A tryptophan gives this site its character: a broad, greasy side chain on a helix of the target, the sulfur relay protein DsrH from Thalassotalea (the chain shown may be one domain of it). Polar and charged residues sit close by, so a binder has to serve both kinds of chemistry.

The binder is an antibody Fv, with a heavy chain (HC) and a light chain (LC). The structures and the binding effects reported here are plausible, but all are computed, not measured.

Target sequence: MSTLHLIRGSALNNNFDHYQSLVSVDDDVILMDDGCYNVNILWLATLSTNRIFVVTEHMQARGLTVPEGVMEITAKQLPKQLFKHTNNITWT

Starting design: VH: QVQLVQSGAEVKKPGSSVKVSCKASGGTFDDNAIGWVRQAPGQGLEWVGSVFPLFDRTNYARKFQGRVTITADKSSNIAYMELTSLRFEDTAVYYCARNLIPSGHYKNDPSDLYEAVWGQGTTVTVSS VL: QSALTQPPSASGSPGQSVTISCTGTYNDGVRLVSISWYQQHAGKVPKLMIFEVKHRASGVPDRFSGSKSGNTASLTVSGLQAEDEADYYCSSLALNKREIVFGGGTKLTVL

This is the structural model for those sequences.
Amino acid sequence: MSTLHLIRGSALNNNFDHYQSLVSVDDDVILMDDGCYNVNILWLATLSTNRIFVVTEHMQARGLTVPEGVMEITAKQLPKQLFKHTNNITWT
Amino acid sequence: QVQLVQSGAEVKKPGSSVKVSCKASGGTFDDNAIGWVRQAPGQGLEWVGSVFPLFDRTNYARKFQGRVTITADKSSNIAYMELTSLRFEDTAVYYCARNLIPSGHYKNDPSDLYEAVWGQGTTVTVSS
Amino acid sequence: QSALTQPPSASGSPGQSVTISCTGTYNDGVRLVSISWYQQHAGKVPKLMIFEVKHRASGVPDRFSGSKSGNTASLTVSGLQAEDEADYYCSSLALNKREIVFGGGTKLTVL
């Protein structure tokens, strides 16, 4: 079973310590909304999964560059990702 | 302007331990990784490990796993690297650096968050 | 041996261009991302020049540029000046291994 982690807020404004430990190797992580500000690739590399996504439109709206090693999905593709997993955890 | 100031030079015997400190001034660690890189005399740069103080997470190079401990104290803005069971080949300058592999950037703000800042280095000599 | 291979030396005359390569040698399943370039003058601390393949760090002259093709990154120094004589290191995150790697370094000599 895999979990989808939706990161919608910045780590500067939120304590994500307990969420980070819940990430398993089979999970997907999506950075969206203000969660896009967490695109520090070295931080993301400390998560247990390599499947890290950003929502393209949310990155563009914030003037952020997508680093190598992070995958993009469109806002249209987001519902399909939600249906791939049995659980969702939203980080805020 | 953030600066990293490291503790002074150390002379150690084989089998002993060394703990090097790295203090941020003119800013904080916040969401920046603090990495430790060493350089043996006449040699290249070698990553030892890193800590993300905000997330209390660490990564170590496999070669040092088991004998290195890297920590950070967010309240004092000091990071530490402790290396145990010292060998002659551990003789090197040890640098701390903020944000060794910068990624992502904000087009509205030429922020220090995307620049690596290096400490002055701490010479550790392992000699009998 | 480093997972990032650089030539041990490079040289050029003032005003010329020199390109330093950095090639990933990792096997299957290891992703090398976020290539950076560091300059180190003799006896000095390393200084970031380029990050994320091609972006110049603050205060770095535009005669320094970076690129990547396939598994090889390149640092180009145009309009070569005496002050560019230094060691140059590429670095990357080896994503699947969660390690930072450095190339072996290239000594750039200005003739």
């Amino acid at each position: 079973m895999s979990t989808l982690h939706l990161i919608r807020g910045s780590a500067l404004n939120n304590n994500f310590d307990h969420y980070q430990s819940l990430v398993s190797v089979d999970d997907d992580v999506i950075l969206m909304d203000d969660g896009c500000y967490n695109v520090n690739i070295l931080w993301l590399a400390t998560l247990s999964t390599n499947r890290i996504f950003v929502v393209t439109e949310h990155m563009q709206a914030r003037g952020l560059t997508v680093p190598e090693g992070v995958m993009e999905i469109t806002a249209k593709q987001l519902p399909k990702q939600l249906f791939k997993h049995t659980n969702n955890i939203t980080w805020t | 302007q953030v600066q990293l100031v490291q503790s002074g030079a150390e002379v150690k015997k084989p089998g002993s331990s060394v703990k090097v400190s790295c203090k941020a001034s003119g800013g904080t660690f916040d969401d920046n990784a603090i990495g430790w890189v060493r350089q043996a005399p006449g040699q290249g740069l070698e990553w030892v490990g890193s800590v993300f103080p905000l997330f209390d997470r660490t990564n170590y190079a496999r070669k040092f796993q088991g004998r290195v401990t890297i920590t950070a104290d967010k309240s004092s803005n000091i990071a530490y690297m402790e290396l145990t069971s010292l060998r002659f080949e551990d003789t090197a300058v040890y640098y701390c650096a903020r944000n060794l592999i910068p990624s992502g950037h904000y087009k509205n703000d030429p922020s220090d968050l995307y620049e690596a800042v290096w400490g002055q280095g701490t010479t550790v000599t392992v000699s009998s | 041996q480093s997972a990032l291979t650089q030539p041990p030396s490079a040289s050029g005359s003032p005003g010329q261009s020199v390109t330093i390569s950095c090639t990933g040698t990792y096997n299957d399943g290891v992703r090398l991302v976020s290539i950076s370039w560091y300059q180190q003058h003799a006896g000095k601390v390393p200084k970031l020049m380029i990050f994320e393949v091609k972006h110049r760090a603050s205060g770095v002259p535009d005669r320094f540029s970076g690129s990547k093709s396939g598994n090889t990154a390149s640092l180009t120094v145009s309009g070569l000046q005496a002050e560019d004589e230094a060691d140059y290191y590429c670095s990357s995150l080896a994503l699947n291994k969660r390690e930072i790697v450095f190339g072996g370094g290239t000594k750039l000599t200005v003739l």

Residues are numbered sequentially along each chain, not by an antibody scheme. The tryptophan is the target's W43. In the starting model, HC F52 and F55, both in CDR-H2, lie against it. HC R57 reaches the target's Q20 and T46, CDR-H3 runs along I41, G63, L64 and T65, and the light chain covers A45 and E68. Each trial below alters two binder residues in the running best, the best design so far.

## Trial 1: HC F52Y + S103W

What happens when F52 in CDR-H2 gains a hydroxyl and S103 in CDR-H3 becomes a large aromatic?

Prediction: the pair ranks worse, and the running best stays as it was. F52 had rested on the target's L42, W43 and T46, while the S103 side chain hydrogen-bonded to the backbone of V39 and I41. Neither new side chain is placed reliably. A likely reason is bulk, since tryptophan is far larger than serine and cannot repeat its hydrogen bonds to both residues.

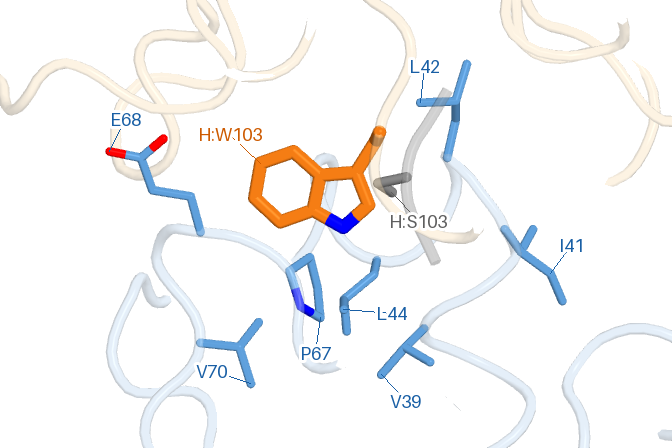
HC S103W near the target's I41, L42 and P67, with the old side chain in gray, the new one in orange and target residues in blue. Throughout, dashed lines are the polar contacts of just the one model drawn; a bond that most other predictions lack is treated as absent in the text.

## Trial 2: HC N32F + H105Y

Can two more aromatics, N32F in CDR-H1 and H105Y in CDR-H3, serve this surface?

Prediction: this version is expected to bind more weakly, so it is set aside. N32 had no steady partner on the target, but H105 both touched T65 and hydrogen-bonded to it. The model does not settle on a position for either replacement. Perhaps the larger tyrosine fits less well beside T65, though N32F may share the blame.

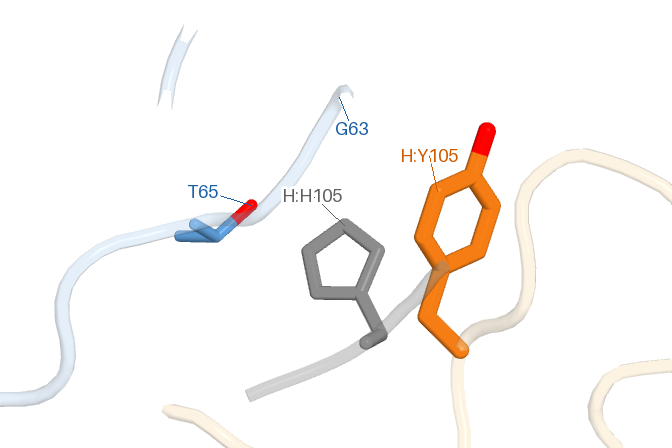
HC H105Y laid onto the earlier design's pose, beside the target's G63 and T65.

## Trial 3: HC R57S + G104R

What if CDR-H2 gives up an arginine at position 57 while CDR-H3 gains one at 104?

Prediction: the swap ranks worse than the running best, which is kept. R57 had lain along the target's Q20 and T46 and hydrogen-bonded to the T46 backbone. G104 only grazed V39, T65 and P67. The new contacts cannot be read with confidence, but serine is much shorter than arginine and probably cannot cover the same ground.

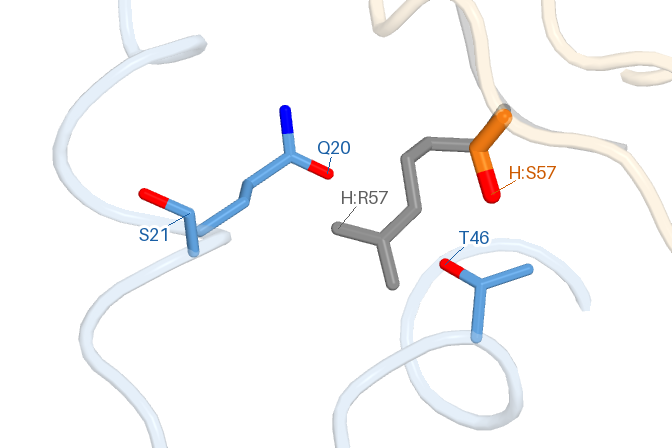
HC R57S laid onto the earlier design's pose, near the target's Q20 and T46.

## Trial 4: HC D31L + D56N

How does the design respond when two aspartates lose their charge, D31 in CDR-H1 to leucine and D56 in CDR-H2 to asparagine?

Prediction: the double substitution ranks better and becomes the new running best, so L31 and N56 are carried forward. D31 had touched only the target's L12; L31 lies against A11, L12 and Y37. D56 had no steady contact, whereas N56 hydrogen-bonds to D17. Removing negative charge near D17 plausibly helps, but the trial cannot divide the credit. Elsewhere, two light-chain hydrogen bonds, to E68 and N50, disappear.

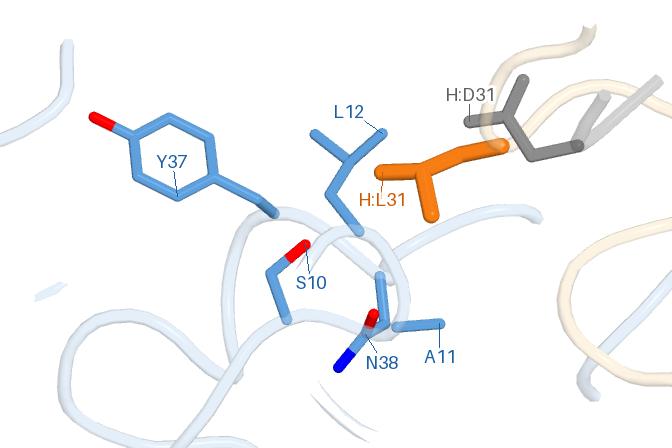
HC D31L beside the target's A11, L12 and Y37.

## Trial 5: HC F52I + N56K

Could CDR-H2 work with a smaller greasy residue at 52 and a positive charge at 56, facing D17?

Prediction: the pair is expected to bind far more weakly, and the running best is unchanged. It gives up an F52 that covered the target's L42 and W43, and an N56 that hydrogen-bonded to D17. Neither new side chain has a dependable position. Lysine's charge is opposite to that of D17, so simple charge matching does not explain the result.

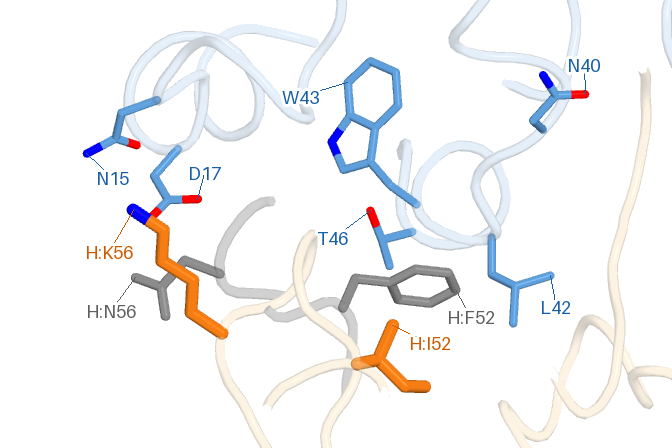
HC F52I and N56K near the target's D17, L42 and W43.

## Trial 6: HC N56D + LC R98Q

What follows if N56 in CDR-H2 turns back to aspartate and R98 in CDR-L3 becomes glutamine?

Prediction: this combination ranks far worse, and neither change is kept. N56 had been hydrogen-bonded to the target's D17. R98 had reached the backbone of A45, L47 and S48 through its side chain. Both replacements lack a trustworthy placement. At position 56, aspartate would put like charges together at D17, a probable cost, although the loss of R98 could matter as much.

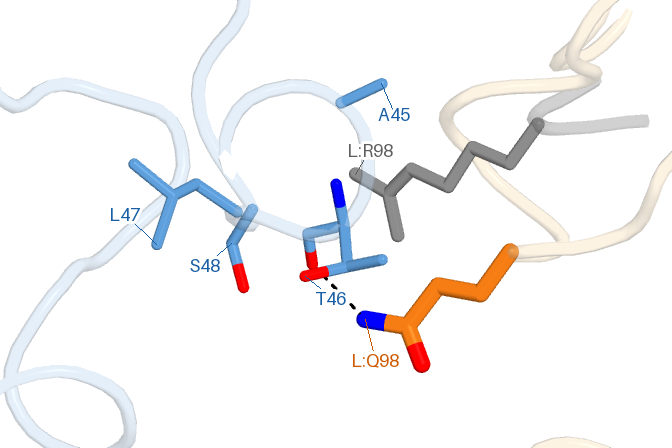
LC R98Q near the target's A45, L47 and S48.

## Trial 7: HC N59P + Y106N

What does the design gain or lose with a proline at 59 in CDR-H2 and a small polar residue in place of Y106 in CDR-H3?

Prediction: it ranks far better, making this the new running best with P59 and N106 on board. N59 had only skimmed the target's L42 and T46; P59 now sits firmly against both. Y106 had touched Y37 and L64, and N106 keeps only L64. Proline's nonpolar ring probably suits L42, but the two changes were never separated. The gain also comes despite the loss of LC R98's hydrogen bonds to the backbone of A45 and L47.

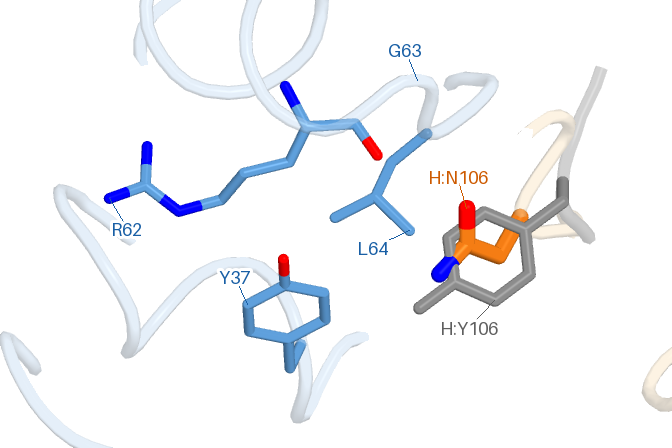
HC Y106N near the target's Y37, G63 and L64.

## Trial 8: HC S50A + F52W

Is there room for a bigger aromatic at 52 if its CDR-H2 neighbor S50 shrinks to alanine?

Prediction: the design is expected to bind far more weakly, and the running best holds its place. F52 had been in contact with the target's N40, L42 and W43, while S50 made only slight contact with L42. The model has no clear answer for where W52 or A50 would go. Tryptophan's extra size may be too much for this spot.

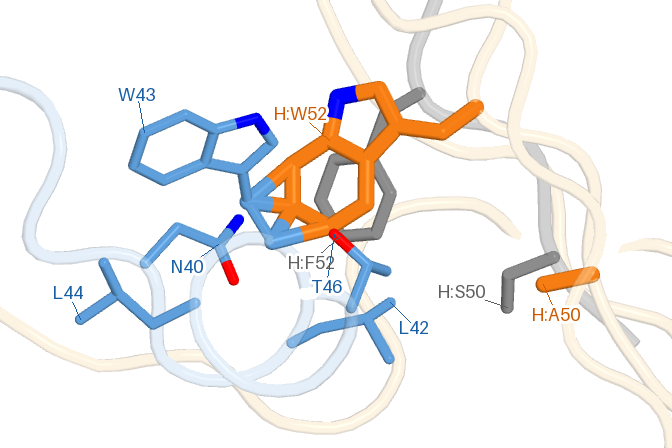
HC F52W and S50A near the target's N40, L42 and W43.

## Trial 9: HC D30F + F52I

Does it matter if an aromatic leaves position 52 in CDR-H2 while another appears at 30 in CDR-H1?

Prediction: the two designs rank about the same, so the running best is retained. I52 still covers the target's L42 and W43 but loses N40, and F30 finds no steady partner. L31 gives up A11 and Y37, while R57 gains a hydrogen bond to Q20. Isoleucine is also greasy, which may be why the change is tolerated here.

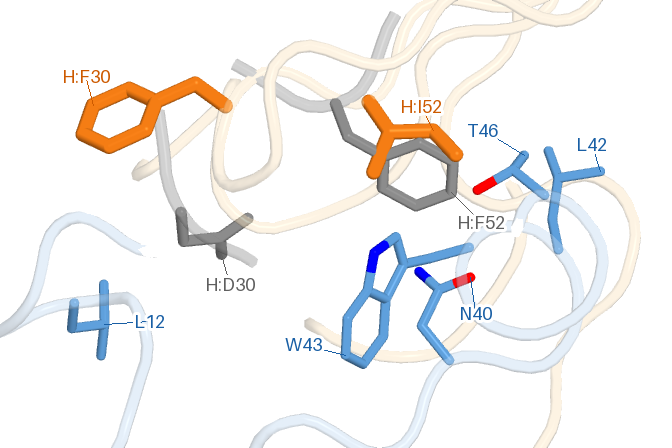
HC F52I and D30F near the target's L12, L42 and W43.

## Trial 10: HC S103R + LC L95I

Can a long, charged side chain replace S103 in CDR-H3 while L95 in CDR-L3 is reshaped to isoleucine?

Prediction: the answer is a far worse rank, and both substitutions are dropped. S103 had touched the target's I41 and hydrogen-bonded to its backbone. R103 instead reaches L42, P67 and the backbone of E68. L95 had lain against I41, but I95 merely brushes A45 and N50. The whole pose shifts, possibly because arginine is too large for serine's place, so new contacts do not guarantee a better design.

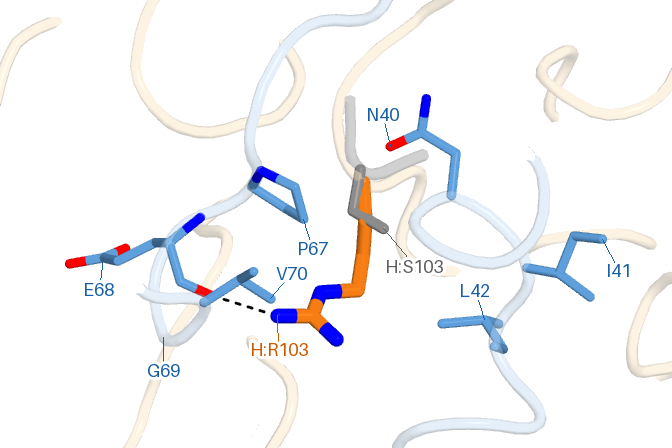
HC S103R near the target's I41, P67 and E68.

## Trial 11: LC V53A + A57P

Do two substitutions in CDR-L2, V53A and A57P, matter when neither residue has a steady contact with the target?

Prediction: the pair ranks better and becomes the running best, so A53 and P57 stay in. Neither new residue contacts the target either. The one recorded gain is elsewhere, where the LC R98 side chain again hydrogen-bonds to the backbone of the target's A45. Direct contacts do not explain the improvement, and nothing shows which substitution matters.

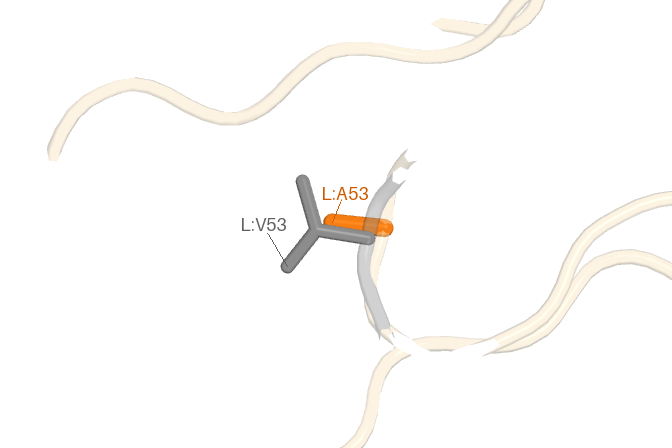
LC V53A, with no target residue close enough to be drawn.

## Trial 12: HC H105Y + LC H55Y

What if tyrosine replaces two histidines, H105 in CDR-H3 and H55 in CDR-L2?

Prediction: the design is expected to bind far more weakly, and the running best remains. H105 had held the target's T65 through its backbone and its side chain. Y105 keeps the backbone hydrogen bonds and the close contact but loses the side-chain hydrogen bond. Y55 adds only a light touch on T65. That lost hydrogen bond is a plausible part of the cost, though it seems small for so large a drop.

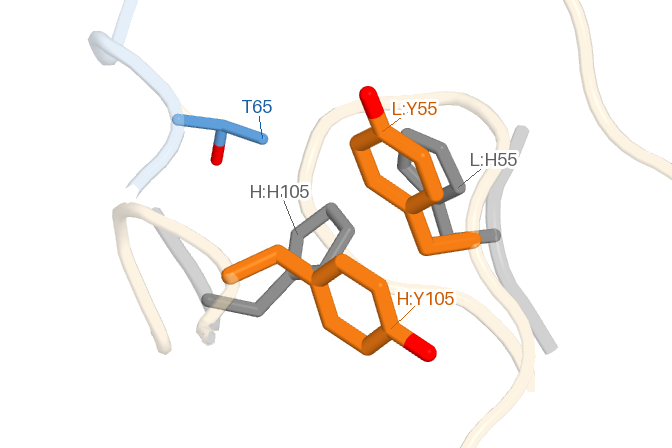
HC H105Y and LC H55Y around the target's T65.

## Trial 13: HC L54H + LC R31A

How much depends on a greasy residue at 54 in CDR-H2 and a positive charge at 31 in CDR-L1?

Prediction: the double substitution ranks far worse, so L54 and R31 are retained. L54 had nestled against the target's A11 and L12; H54 has no steady contact. R31 had formed a salt bridge with E68, which uncharged alanine cannot do. The pose shifts as well, costing HC F55 its contact with F16 and HC R57 its contact with W43. Losing both partners probably hurts, but their shares are unknown.

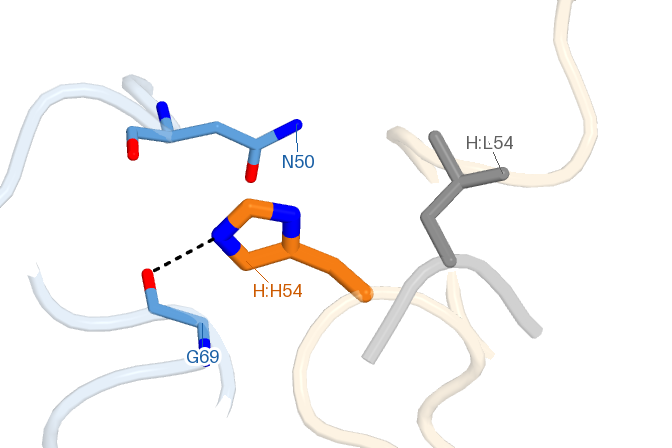
HC L54H near the target's N50 and G69, with the old binder laid onto the new pose.

## Trial 14: HC D30S + N56G

What is left when D30 in CDR-H1 becomes serine and N56 in CDR-H2 loses its side chain altogether?

Prediction: it ranks worse, leaving the running best in place. D30 had only lightly touched the target's L12, and S30 has no steady contact. N56 had hydrogen-bonded to D17, and glycine has no side chain to do so, which is the likelier cost. A new hydrogen bond from HC N32 to N40 does not make up the difference.

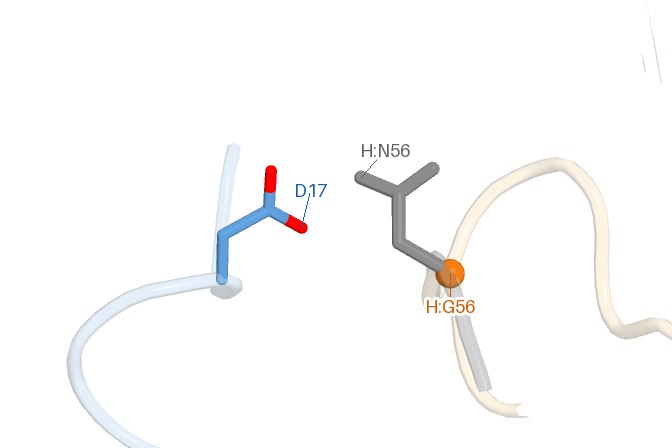
HC N56G beside the target's D17.

## Trial 15: HC R57S + N106T

Will serine at 57 in CDR-H2 fare differently when N106 in CDR-H3 becomes threonine?

Prediction: the pair is expected to bind more weakly, and the running best carries on. R57 had spanned the target's Q20, W43 and T46. S57 still hydrogen-bonds to Q20 and T46 but leaves W43. T106 trades contact with L64 for a hydrogen bond to the G63 backbone, and HC K74 gains a salt bridge with D17. Serine's shorter reach probably outweighs these gains.

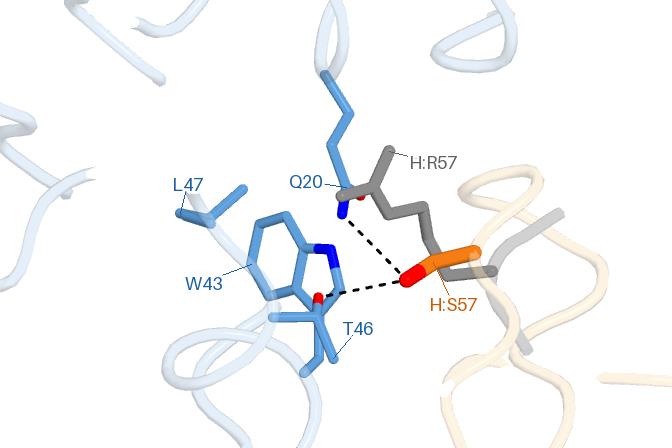
HC R57S near the target's Q20, W43 and T46.

## Trial 16: HC F55T + LC E52F

Can CDR-H2 do without the aromatic at 55 if CDR-L2 gains one at 52?

Prediction: this version ranks far worse and is not adopted. F55 had met the target's A11, F16, N38 and W43, and its backbone had hydrogen-bonded to Q20. LC E52 had made only passing contact with T65 and P67. Neither replacement is modelled with confidence. Threonine is small and partly polar, so it probably cannot cover the greasy surface that phenylalanine did.

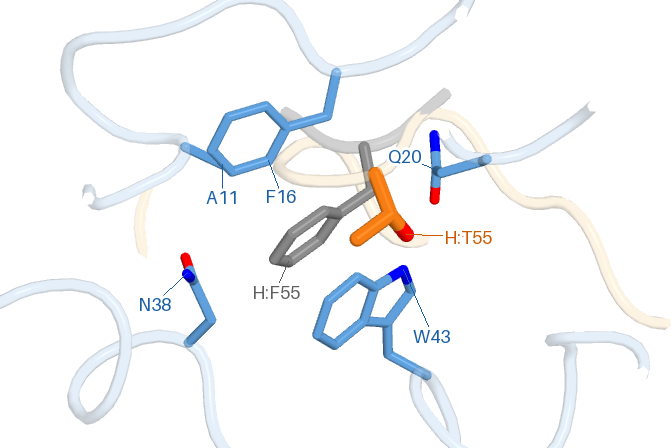
HC F55T laid onto the earlier design's pose, near the target's A11, F16 and W43.

## Trial 17: HC H105N + LC R98N

Will asparagine do at both H105 in CDR-H3 and R98 in CDR-L3?

Prediction: the double substitution is expected to bind far more weakly, so both original residues stay. H105 had been tied to the target's T65 by several hydrogen bonds. R98 had touched A45 and hydrogen-bonded to the backbone of A45 and L47. The new side chains have no reliable placement. Asparagine is much shorter than arginine and uncharged, a reasonable explanation for part of the loss.

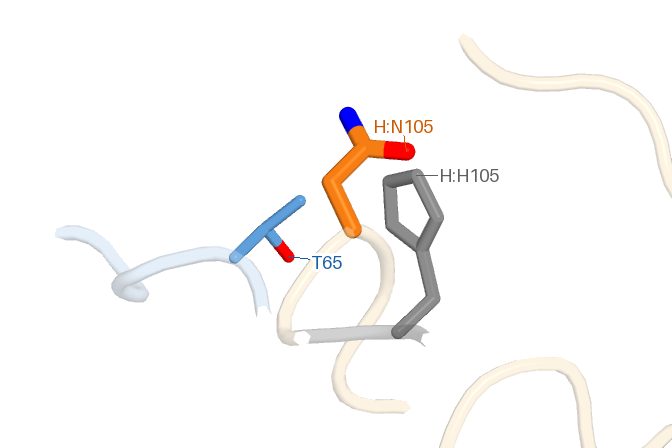
HC H105N laid onto the earlier design's pose, beside the target's T65.

## Trial 18: LC S34Y + L95F

Does the light chain have space for a tyrosine at 34 in CDR-L1 and a phenylalanine at 95 in CDR-L3?

Prediction: the pair ranks far worse, and the running best stands. S34 had been only marginally in touch with the target's I41, and L95 had rested against the same residue. The model cannot place either aromatic securely. Both are larger than the residues they replace, so crowding is a fair inference.

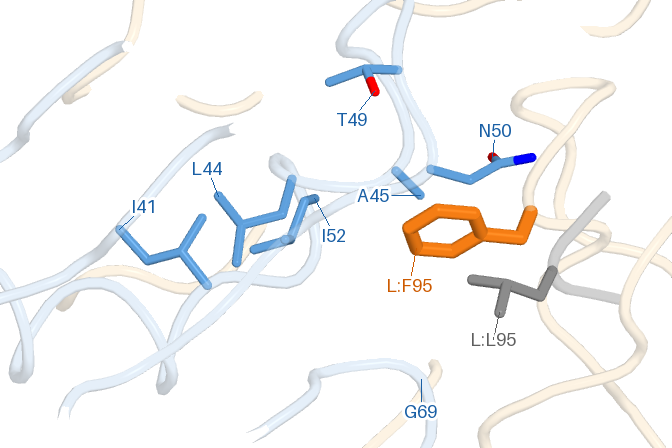
LC L95F near the target's I41, A45 and G69.

## The best design

The overall best is the design reached in trial 11. It carries HC D31L + D56N + N59P + Y106N and LC V53A + A57P, and it ranks far better than the starting design. Its interface is modelled with confidence, but whether it really binds is unknown.

Final design: VH: QVQLVQSGAEVKKPGSSVKVSCKASGGTFDLNAIGWVRQAPGQGLEWVGSVFPLFNRTPYARKFQGRVTITADKSSNIAYMELTSLRFEDTAVYYCARNLIPSGHNKNDPSDLYEAVWGQGTTVTVSS VL: QSALTQPPSASGSPGQSVTISCTGTYNDGVRLVSISWYQQHAGKVPKLMIFEAKHRPSGVPDRFSGSKSGNTASLTVSGLQAEDEADYYCSSLALNKREIVFGGGTKLTVL

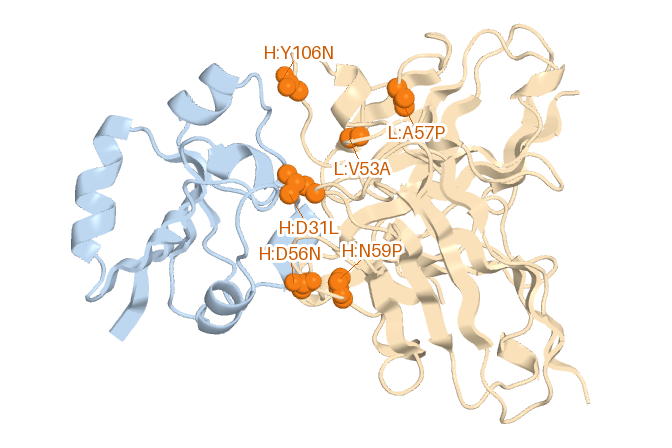
The whole final complex, with the target in pale blue, the binder in pale orange and the side chains that differ from the start as orange spheres.

## What this target wants from a binder

The predictions favor a greasy CDR-H2 over the target's W43 and its surroundings. HC F55 is best left as a large aromatic, and L54 as a greasy residue against A11 and L12. At HC 52, phenylalanine remains the choice: pairs containing tyrosine or tryptophan lose, while isoleucine draws level in one pair and falls far behind in another. Leucine at HC 31 and proline at HC 59 extend the nonpolar contact, although each arrived with a partner.

Around that patch, polarity has to be matched. HC 56 favors asparagine beside D17; pairs bringing lysine, aspartate or glycine all rank lower. HC 57 favors arginine, since serine loses with two different partners. In CDR-H3, the predictions favor a small serine at 103, histidine at 105 facing T65, and asparagine at 106, where threonine was tried only alongside R57S.

On the light chain, R98 appears valuable for reaching the backbone of A45 and L47, and L95 suits I41 better than the isoleucine or phenylalanine pairs did. Positive charges at R31 and K68 answer E68.

What to avoid, then, is bulk at HC 103, negative charge near D17, and short side chains where arginine now reaches. These lessons keep one doubt: every trial changed two residues at once, so no single substitution is proven to be the cause. The CDR-L2 result adds another caution, because a design can rank better for reasons its contacts do not show.